# Fitting a minibinder to an SMAD/FHA domain

The starting design is a helical, 94-residue minibinder whose third and fourth helices lie across the strands of its target, an SMAD/FHA domain-containing protein from Pleosporales. All structures and outcomes here are computed predictions, untested by experiment.

Target: MRSSLVPRSNIILKYTEPAEARKPSPSRTWRLYTFKGDDILDVINLWERSVWLLGREEQVVDVVTPHPSCSGQHAALQFRYTMKEDDKKEECDSMQENDRPCVRLYLIDLDSANSTRLNEKRIESGRYVEIRHGDVIEFGGSKREYVIILPHS

Starting design: QRRERREEREFERLRDFFEELYRNYSLEEARNRLQELRREIVGAYARIALILAEDVIRAAEKDKDLSEEEIREMFKGLLELLEKFERRRRRRAQ

Folding the sequences together gives this model.
Amino acid sequence: MRSSLVPRSNIILKYTEPAEARKPSPSRTWRLYTFKGDDILDVINLWERSVWLLGREEQVVDVVTPHPSCSGQHAALQFRYTMKEDDKKEECDSMQENDRPCVRLYLIDLDSANSTRLNEKRIESGRYVEIRHGDVIEFGGSKREYVIILPHS
Amino acid sequence: QRRERREEREFERLRDFFEELYRNYSLEEARNRLQELRREIVGAYARIALILAEDVIRAAEKDKDLSEEEIREMFKGLLELLEKFERRRRRRAQ
């Protein structure tokens, strides 16, 4: 993906996709539900991109987290090819739709000022943490909840 | 306090619905019941669970090769998700 460093902003991105970045299968319809209280504020089809940057800086992020306690570039959701001990290599390496079981979703905090929580626990900055169906993410002092859903299809 | 009790009732209604589908699943009755619940359920977590239940029902209606076991496993997954949401809400109520 080309960087747009020129026209309106010289904002330097804090995050670069790793070499193992990979878009998930479109049949695995990962979604991000954003809500506050009883109000669902947004639903994002995460499977449409390999990476989603989250933060207050609207000019560079893919998901705006507007609370003042959030950092401009706060965290990223990254789909990555990762091989686990129990994975079958031939299934992981296939290019067919149903052959992307080793593309998993990860959360990484980008050294945010007021931290990121996954299921109410603060995560370590700069490290990938695997995200699973039903996980809930919170940023800084914001009351918004970010729920990750992977439906059975 | 009032929101908390409403959420508990909504989770209980959804659990009863998903357990009934898991045991007996009739797609026609499921669709009718789901539409009724969508008009009555207001909590965000409960609405997410209903949206997922609708996806399961639609998949079962479109894909005739899905086995009864596969569909039942999808509803079991919804029950597991609902329990995770309920535990989160109980923790925050304390």
């Amino acid at each position: 993906m080309r960087s747009s460093l020129v026209p309106r902003s010289n904002i330097i991105l804090k995050y670069t996709e790793p070499a193992e970045a990979r878009k998930p299968s479109p049949s695995r319809t990962w979604r991000l539900y954003t809500f506050k209280g009883d109000d669902i504020l947004d639903v994002i089809n995460l499977w449409e991109r390999s990476v989603w940057l989250l933060g207050r800086e609207e000019q560079v992020v893919d998901v705006v987290t507007p609370h003042p306690s959030c950092s401009g570039q706060h965290a990223a959701l990254q789909f990555r090819y990762t091989m686990k001990e129990d994975d079958k290599k031939e299934e992981c390496d296939s290019m067919q739709e149903n052959d992307r079981p080793c593309v998993r979703l990860y959360l990484i905090d980008l050294d945010s000022a007021n931290s990121t929580r996954l299921n109410e626990k603060r995560i370590e900055s700069g490290r990938y943490v695997e995200i699973r169906h039903g996980d809930v993410i919170e940023f800084g002092g914001s009351k918004r909840e970010y729920v990750i859903i992977l439906p059975h299809s | 306090q009032r929101r908390e009790r409403r959420e508990e009732r909504e989770f209980e209604r959804l659990r009863d619905f998903f357990e009934e589908l898991y045991r007996n699943y009739s797609l026609e009755e499921a669709r009718n019941r789901l539409q009724e619940l969508r008009r009555e359920i207001v909590g965000a977590y409960a609405r997410i669970a209903l949206i997922l239940a609708e996806d399961v029902i639609r998949a079962a209606e479109k894909d005739k090769d899905l086995s009864e076991e596969e569909i039942r496993e999808m509803f079991k997954g919804l029950l597991e998700l609902l329990e995770k949401f309920e535990r989160r809400r109980r923790r925050r109520a304390q």

Binder residues Tyr45, Ile48, Leu52, Leu81 and Phe85 cover a hydrophobic patch that includes target Tyr33, Phe35, Val147 and Ile149. Salt bridges, mostly to acidic target residues, surround it. Below, residues belong to the binder unless labelled as the target's, and the template is the best design so far.

## Mutant 1

Problem: Arg47 touches target Ile40, while Arg13 and Ala59 lack steady contacts. Does R13K+R47K+A59L strengthen, weaken or preserve binding?

Solution: It strengthens it, by this prediction, and the mutant becomes the template. Lys47 still meets target Ile40, and Leu59 reaches target His152, possibly helping by burying more surface.

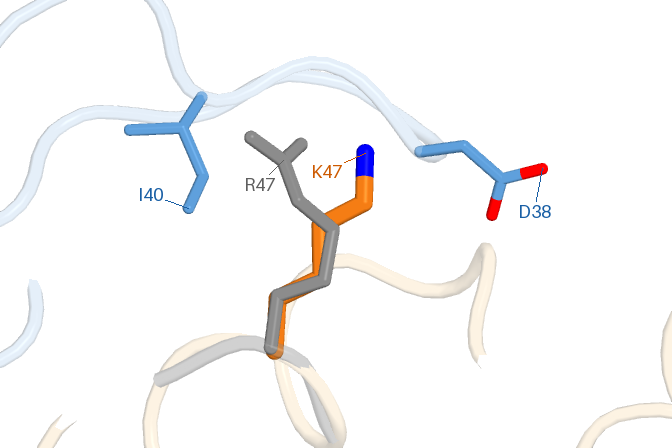
R47K beside target Asp38 and Ile40, with the old side chain gray, the new orange and the target's residues blue. In every panel, a dashed line is a polar contact in that particular model; the discussion ignores those that don't recur across predictions.

## Mutant 2

Problem: Leu52 and Leu81 rest against target Ile149, and Arg91 pairs with target Glu120. Should I expect L52F+L81E+R91E to boost binding?

Solution: No, expect a steep decline. No reliable binding arrangement emerges. Glu81 may put charge against the hydrophobic patch, and Phe52 may crowd it.

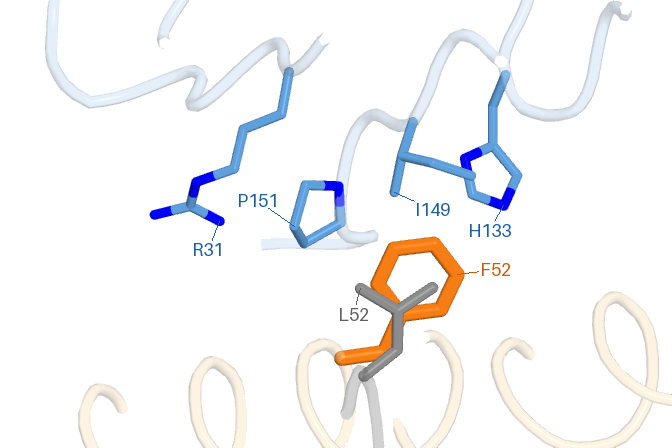
L52F near target Ile149 and Pro151.

## Mutant 3

Problem: Ala44 and Tyr45 cover target Phe35, while Lys84 and Arg89 pair with target Asp135 and Glu145, respectively. Does A44E+Y45I+K84T+R89N favour binding or disfavour it?

Solution: It strongly disfavours predicted binding, leaving the binder's placement uncertain. Losing an aromatic ring along with complementary charges is a plausible cause.

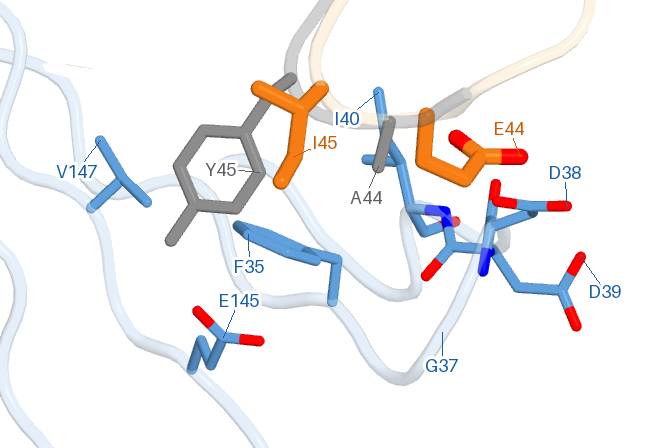
Y45I+A44E overlaid on the template's pose, near target Phe35 and Asp38.

## Mutant 4

Problem: Ala44 touches target Asp38, Tyr45 hydrogen-bonds to target Glu145, and Leu81 meets target His133. What would you expect from A44E+Y45A+L81I?

Solution: Expect much weaker binding, with no dependable docking. Ala45 probably leaves a hollow, and Glu44 may repel target Asp38.

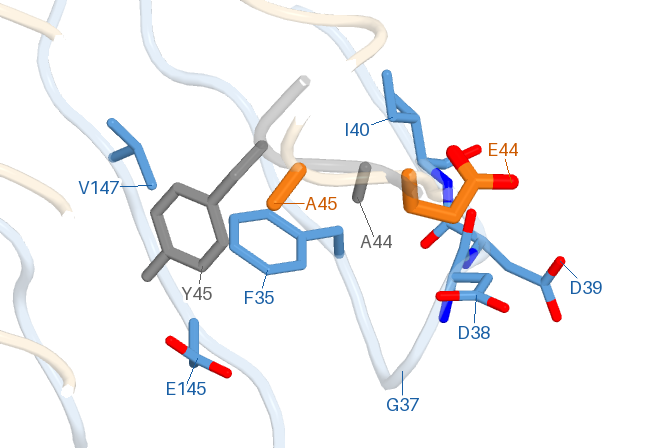
Y45A+A44E overlaid on the template's pose, near target Asp38 and Glu145.

## Mutant 5

Problem: Arg6 pairs with target Asp38, which Gly43 grazes. Leu59 meets target His152, and Arg88 bridges target Glu120, Glu138 and Glu145. What is your estimate for R6A+G43D+L59E+R88Q?

Solution: Predicted binding weakens greatly. Ala6 loses the salt bridge, Glu59 only brushes target His152, and Gln88 hydrogen-bonds to target Glu120. Asp43 sits near target Asp38, probably adding repulsion where attraction is lost.

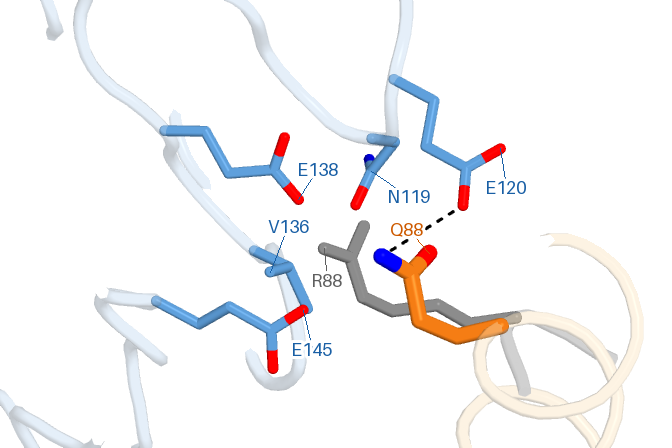
R88Q near target Glu120, Glu138 and Glu145.

## Mutant 6

Problem: Lys47 meets target Ile40, Ile51 grazes target Tyr33, Phe85 covers target Val147, and Arg88 engages the target's glutamates. Should K47W+I51M+F85I+R88N boost binding?

Solution: No, expect a large decline. The complex is too uncertain to show why, though losing the Phe85 ring may loosen the core.

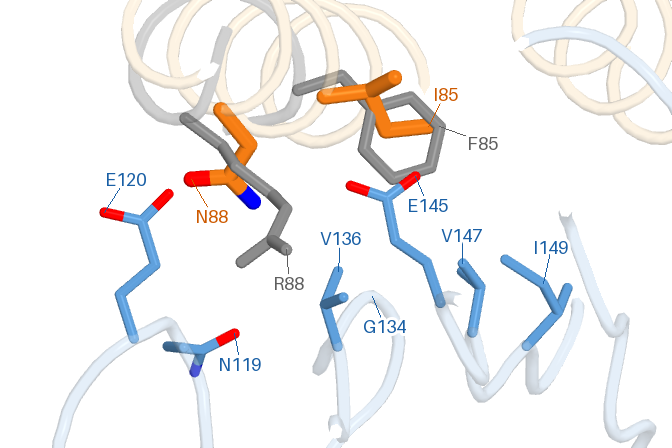
R88N+F85I near target Glu120 and Val147.

## Mutant 7

Problem: Ile48 nestles among target Tyr33, Phe35, Val147 and Ile149, while Ile51 and Val56 skim target Tyr33 and His152, respectively. Does I48F+I51E+V56Q favour binding?

Solution: It heavily disfavours it, as modelled. Phe48 loses target Val147, and Tyr45 loses packing against target Val136 and Glu145, suggesting that the larger ring disturbs a close fit.

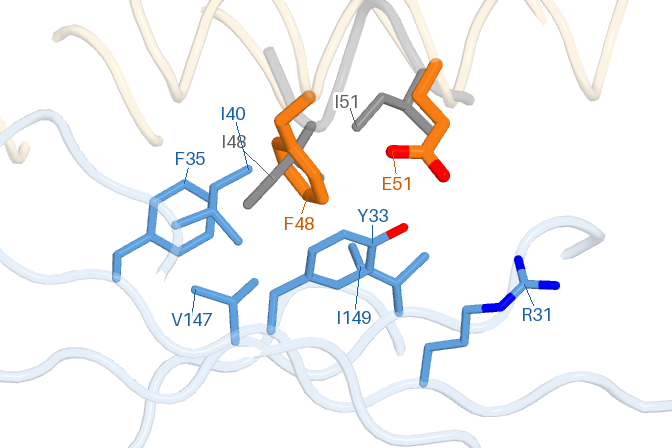
I48F+I51E near target Tyr33, Phe35 and Ile149.

## Mutant 8

Problem: Ala44 and Tyr45 contact target Phe35, Ile51 brushes target Arg31, and Phe85 meets target Val147. What would A44R+Y45R+I51V+F85L do?

Solution: Expect far weaker binding, without a settled pose. Despite nearby acids, long charged arginines probably suit this hydrophobic surface poorly.

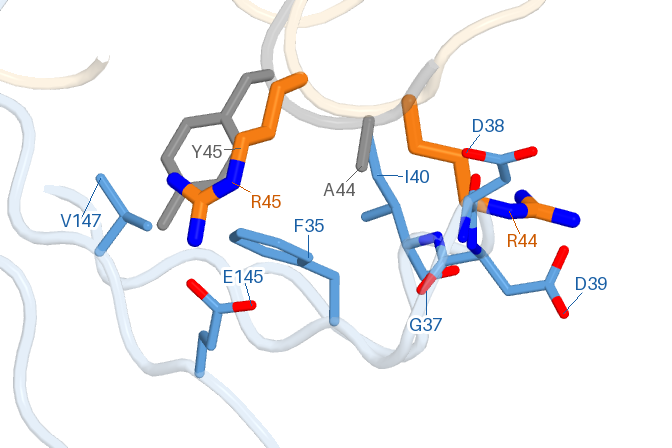
A44R+Y45R overlaid on the template's pose, near target Phe35 and Val147.

## Mutant 9

Problem: Val42 grazes target Asp38, Lys47 meets target Ile40, Phe85 covers target Val147, and Arg89 pairs with target Glu145. Does V42D+K47P+F85Y+R89A strengthen, weaken or preserve binding?

Solution: It weakens it sharply, by this prediction, and no clear placement emerges. Proline may disrupt the third helix, while Asp42 could repel target Asp38.

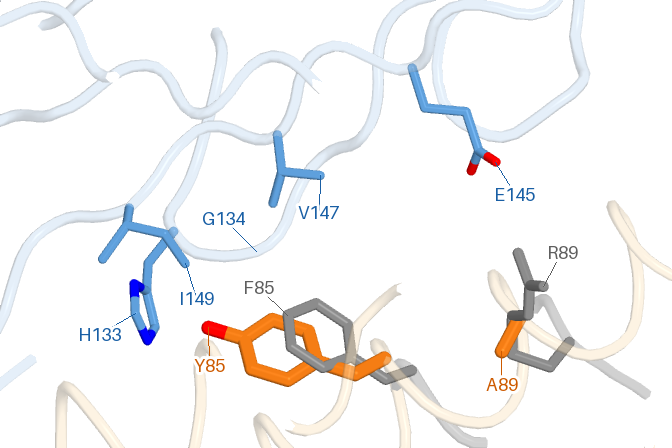
F85Y+R89A overlaid on the template's pose, near target Glu145 and Val147.

## Mutant 10

Problem: Lys47 touches target Ile40, Lys84 pairs with target Asp135, and Arg88 bridges the target's glutamates. Should I expect a boost from K47N+K84Q+R88F?

Solution: No, expect a decline. Asn47 scarcely reaches target Ile40, Gln84 hydrogen-bonds to the target's backbone, and Phe88 lies against target Asn119, Glu120 and Val136. Thinner packing at position 47 and the lost Lys84 salt bridge may contribute.

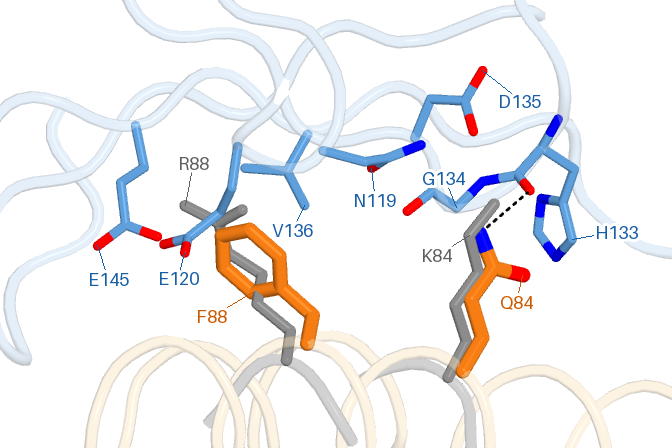
R88F+K84Q near target Glu120, Asp135 and Val136.

## Mutant 11

Problem: Asp55 pairs with target Arg31, Leu81 touches target His133 and Ile149, and Arg88 engages the target's glutamates. Does D55G+L81I+R88K favour binding or disfavour it?

Solution: It greatly disfavours computed binding, and the docking is unreliable. Glycine removes an acid and may loosen the helix, while isoleucine's branching may fit poorly.

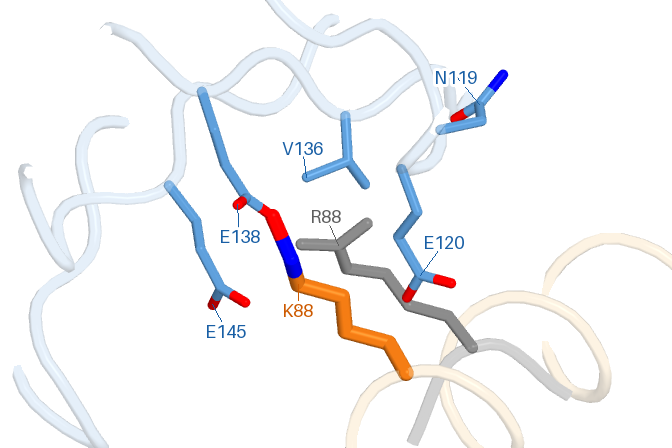
R88K near target Glu120, Glu138 and Glu145.

## Mutant 12

Problem: Arg6, Lys84 and Arg89 pair with target Asp38, Asp135 and Glu145, respectively. What would you expect from R6M+K84Y+R89A?

Solution: Expect much weaker binding. Tyr84 hydrogen-bonds to target Asn119, but those salt bridges vanish and Tyr45 loses target Val136 and Val147. The new contacts apparently cannot compensate.

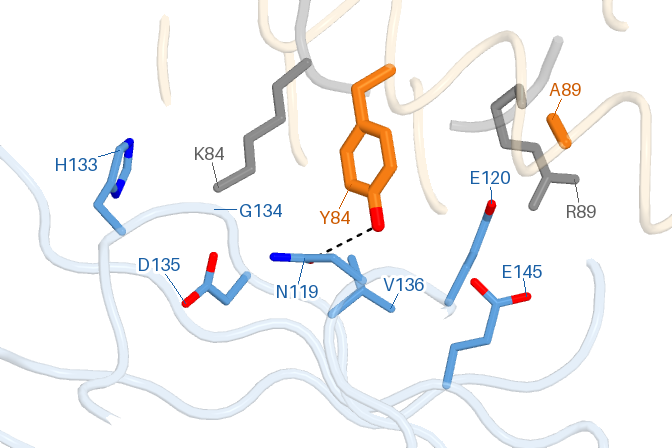
K84Y+R89A near target Asn119, Asp135 and Glu145.

## Mutant 13

Problem: Val42 skims target Asp38, Ile48 fills the hydrophobic patch's centre, and Arg91 pairs with target Glu120. What is your estimate for V42I+I48A+R91S?

Solution: Predicted binding weakens severely, with no trustworthy pose. Ala48 is probably too small to fill the space over target Phe35 and Ile149.

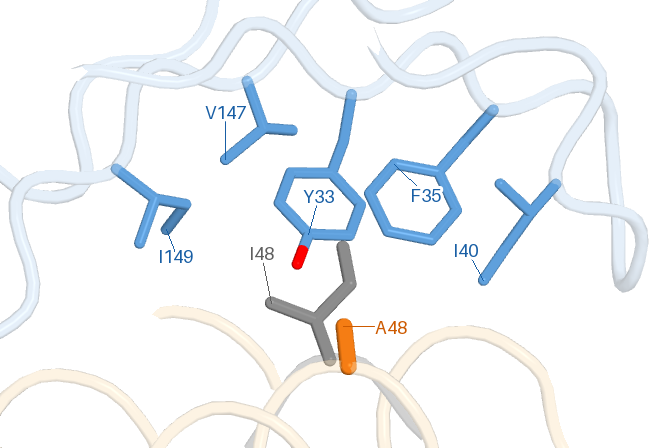
I48A near target Tyr33, Phe35 and Ile149.

## Mutant 14

Problem: Tyr45 and Ile48 share target Phe35 and Val147, while Arg6 and Asp55 pair with target Asp38 and Arg31, respectively. Should R6M+Y45L+I48Y+D55N boost binding?

Solution: No, expect a steep fall. The binder finds no convincing position, perhaps because its core is reshaped just as flanking charges disappear.

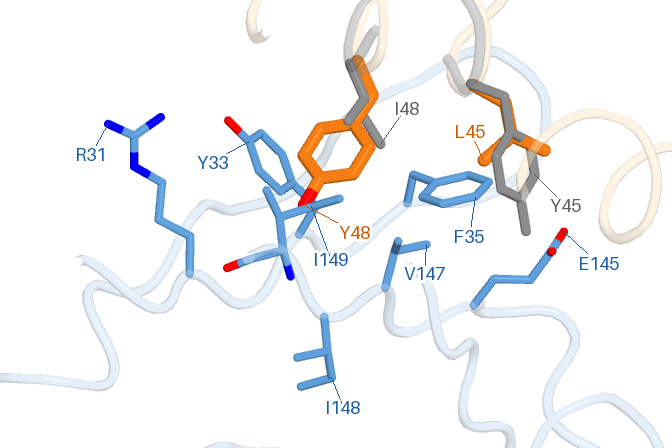
I48Y+Y45L overlaid on the template's pose, near target Tyr33, Phe35 and Val147.

## Mutant 15

Problem: Lys47 meets target Ile40, Arg88 bridges the target's glutamates, and Arg92 brushes target Glu120 and Glu145. Does K47L+R88I+R92E favour binding or disfavour it?

Solution: Neither, the prediction suggests, so the template stays. Leu47 keeps target Ile40, and Ile88 contacts target Asn119 and Val136. Such packing may offset the lost salt bridges and Glu92's closeness to the target's glutamates, though the contacts do not settle this.

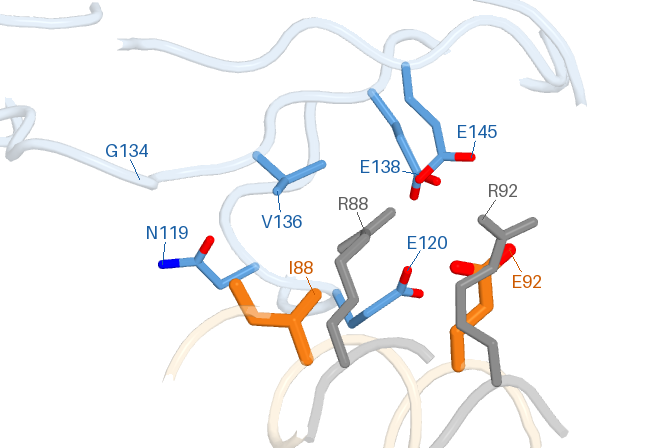
R88I+R92E near target Asn119, Glu120 and Val136.

## Mutant 16

Problem: Val42 grazes target Asp38, Asp55 pairs with target Arg31, and Arg88 engages the glutamate cluster that Arg92 skims. What would V42K+D55E+R88H+R92K do?

Solution: Expect stronger binding, and this mutant becomes the template. Glu55 keeps the salt bridge, and Lys42 remains peripheral. His88 touches target Val136 and hydrogen-bonds to target Glu145, while Lys92 pairs with target Glu120 and Glu138. Sharing the cluster this way may help, though no mutation is tested alone.

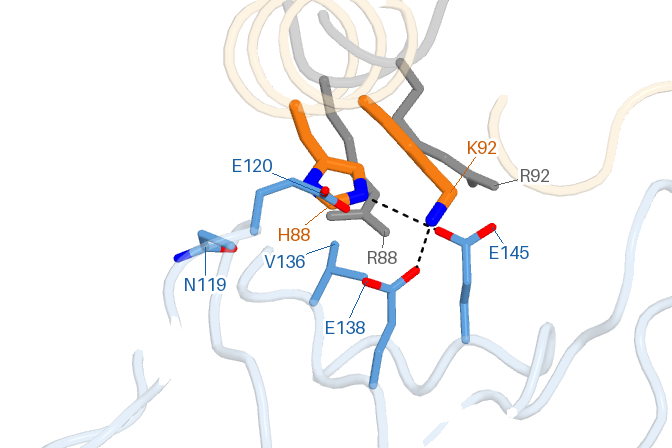
R88H+R92K near target Glu120, Glu138 and Glu145.

## What does this target want?

The best design carries R13K+R47K+A59L and V42K+D55E+R88H+R92K, and its interface is confidently predicted.

Final design: QRRERREEREFEKLRDFFEELYRNYSLEEARNRLQELRREIKGAYAKIALILAEEVIRLAEKDKDLSEEEIREMFKGLLELLEKFERHRRRKAQ

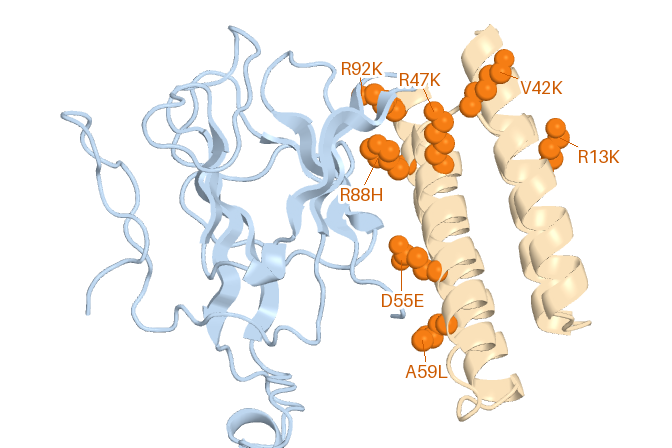
The final complex, with the target pale blue, the binder pale orange and side chains that differ from the start as orange spheres.

The predictions favour a closely fitted hydrophobic core: small Ala44, aromatic Tyr45 and Phe85, and aliphatic Ile48, Leu52 and Leu81. Every mutant altering this set fares far worse, although combined mutations obscure individual blame.

Around the core, they favour complementary charges: Arg6 for target Asp38, an acid at position 55 for target Arg31, Lys84 for target Asp135, and Arg89 and Lys92 for the target's glutamates. Position 47 seems to need enough length to reach target Ile40. Position 88 can do without arginine, with histidine alongside Lys92 in the best combination tried.

They argue against charging, hollowing or crowding the core, adding acids beside target Asp38, and putting proline or glycine within the third helix.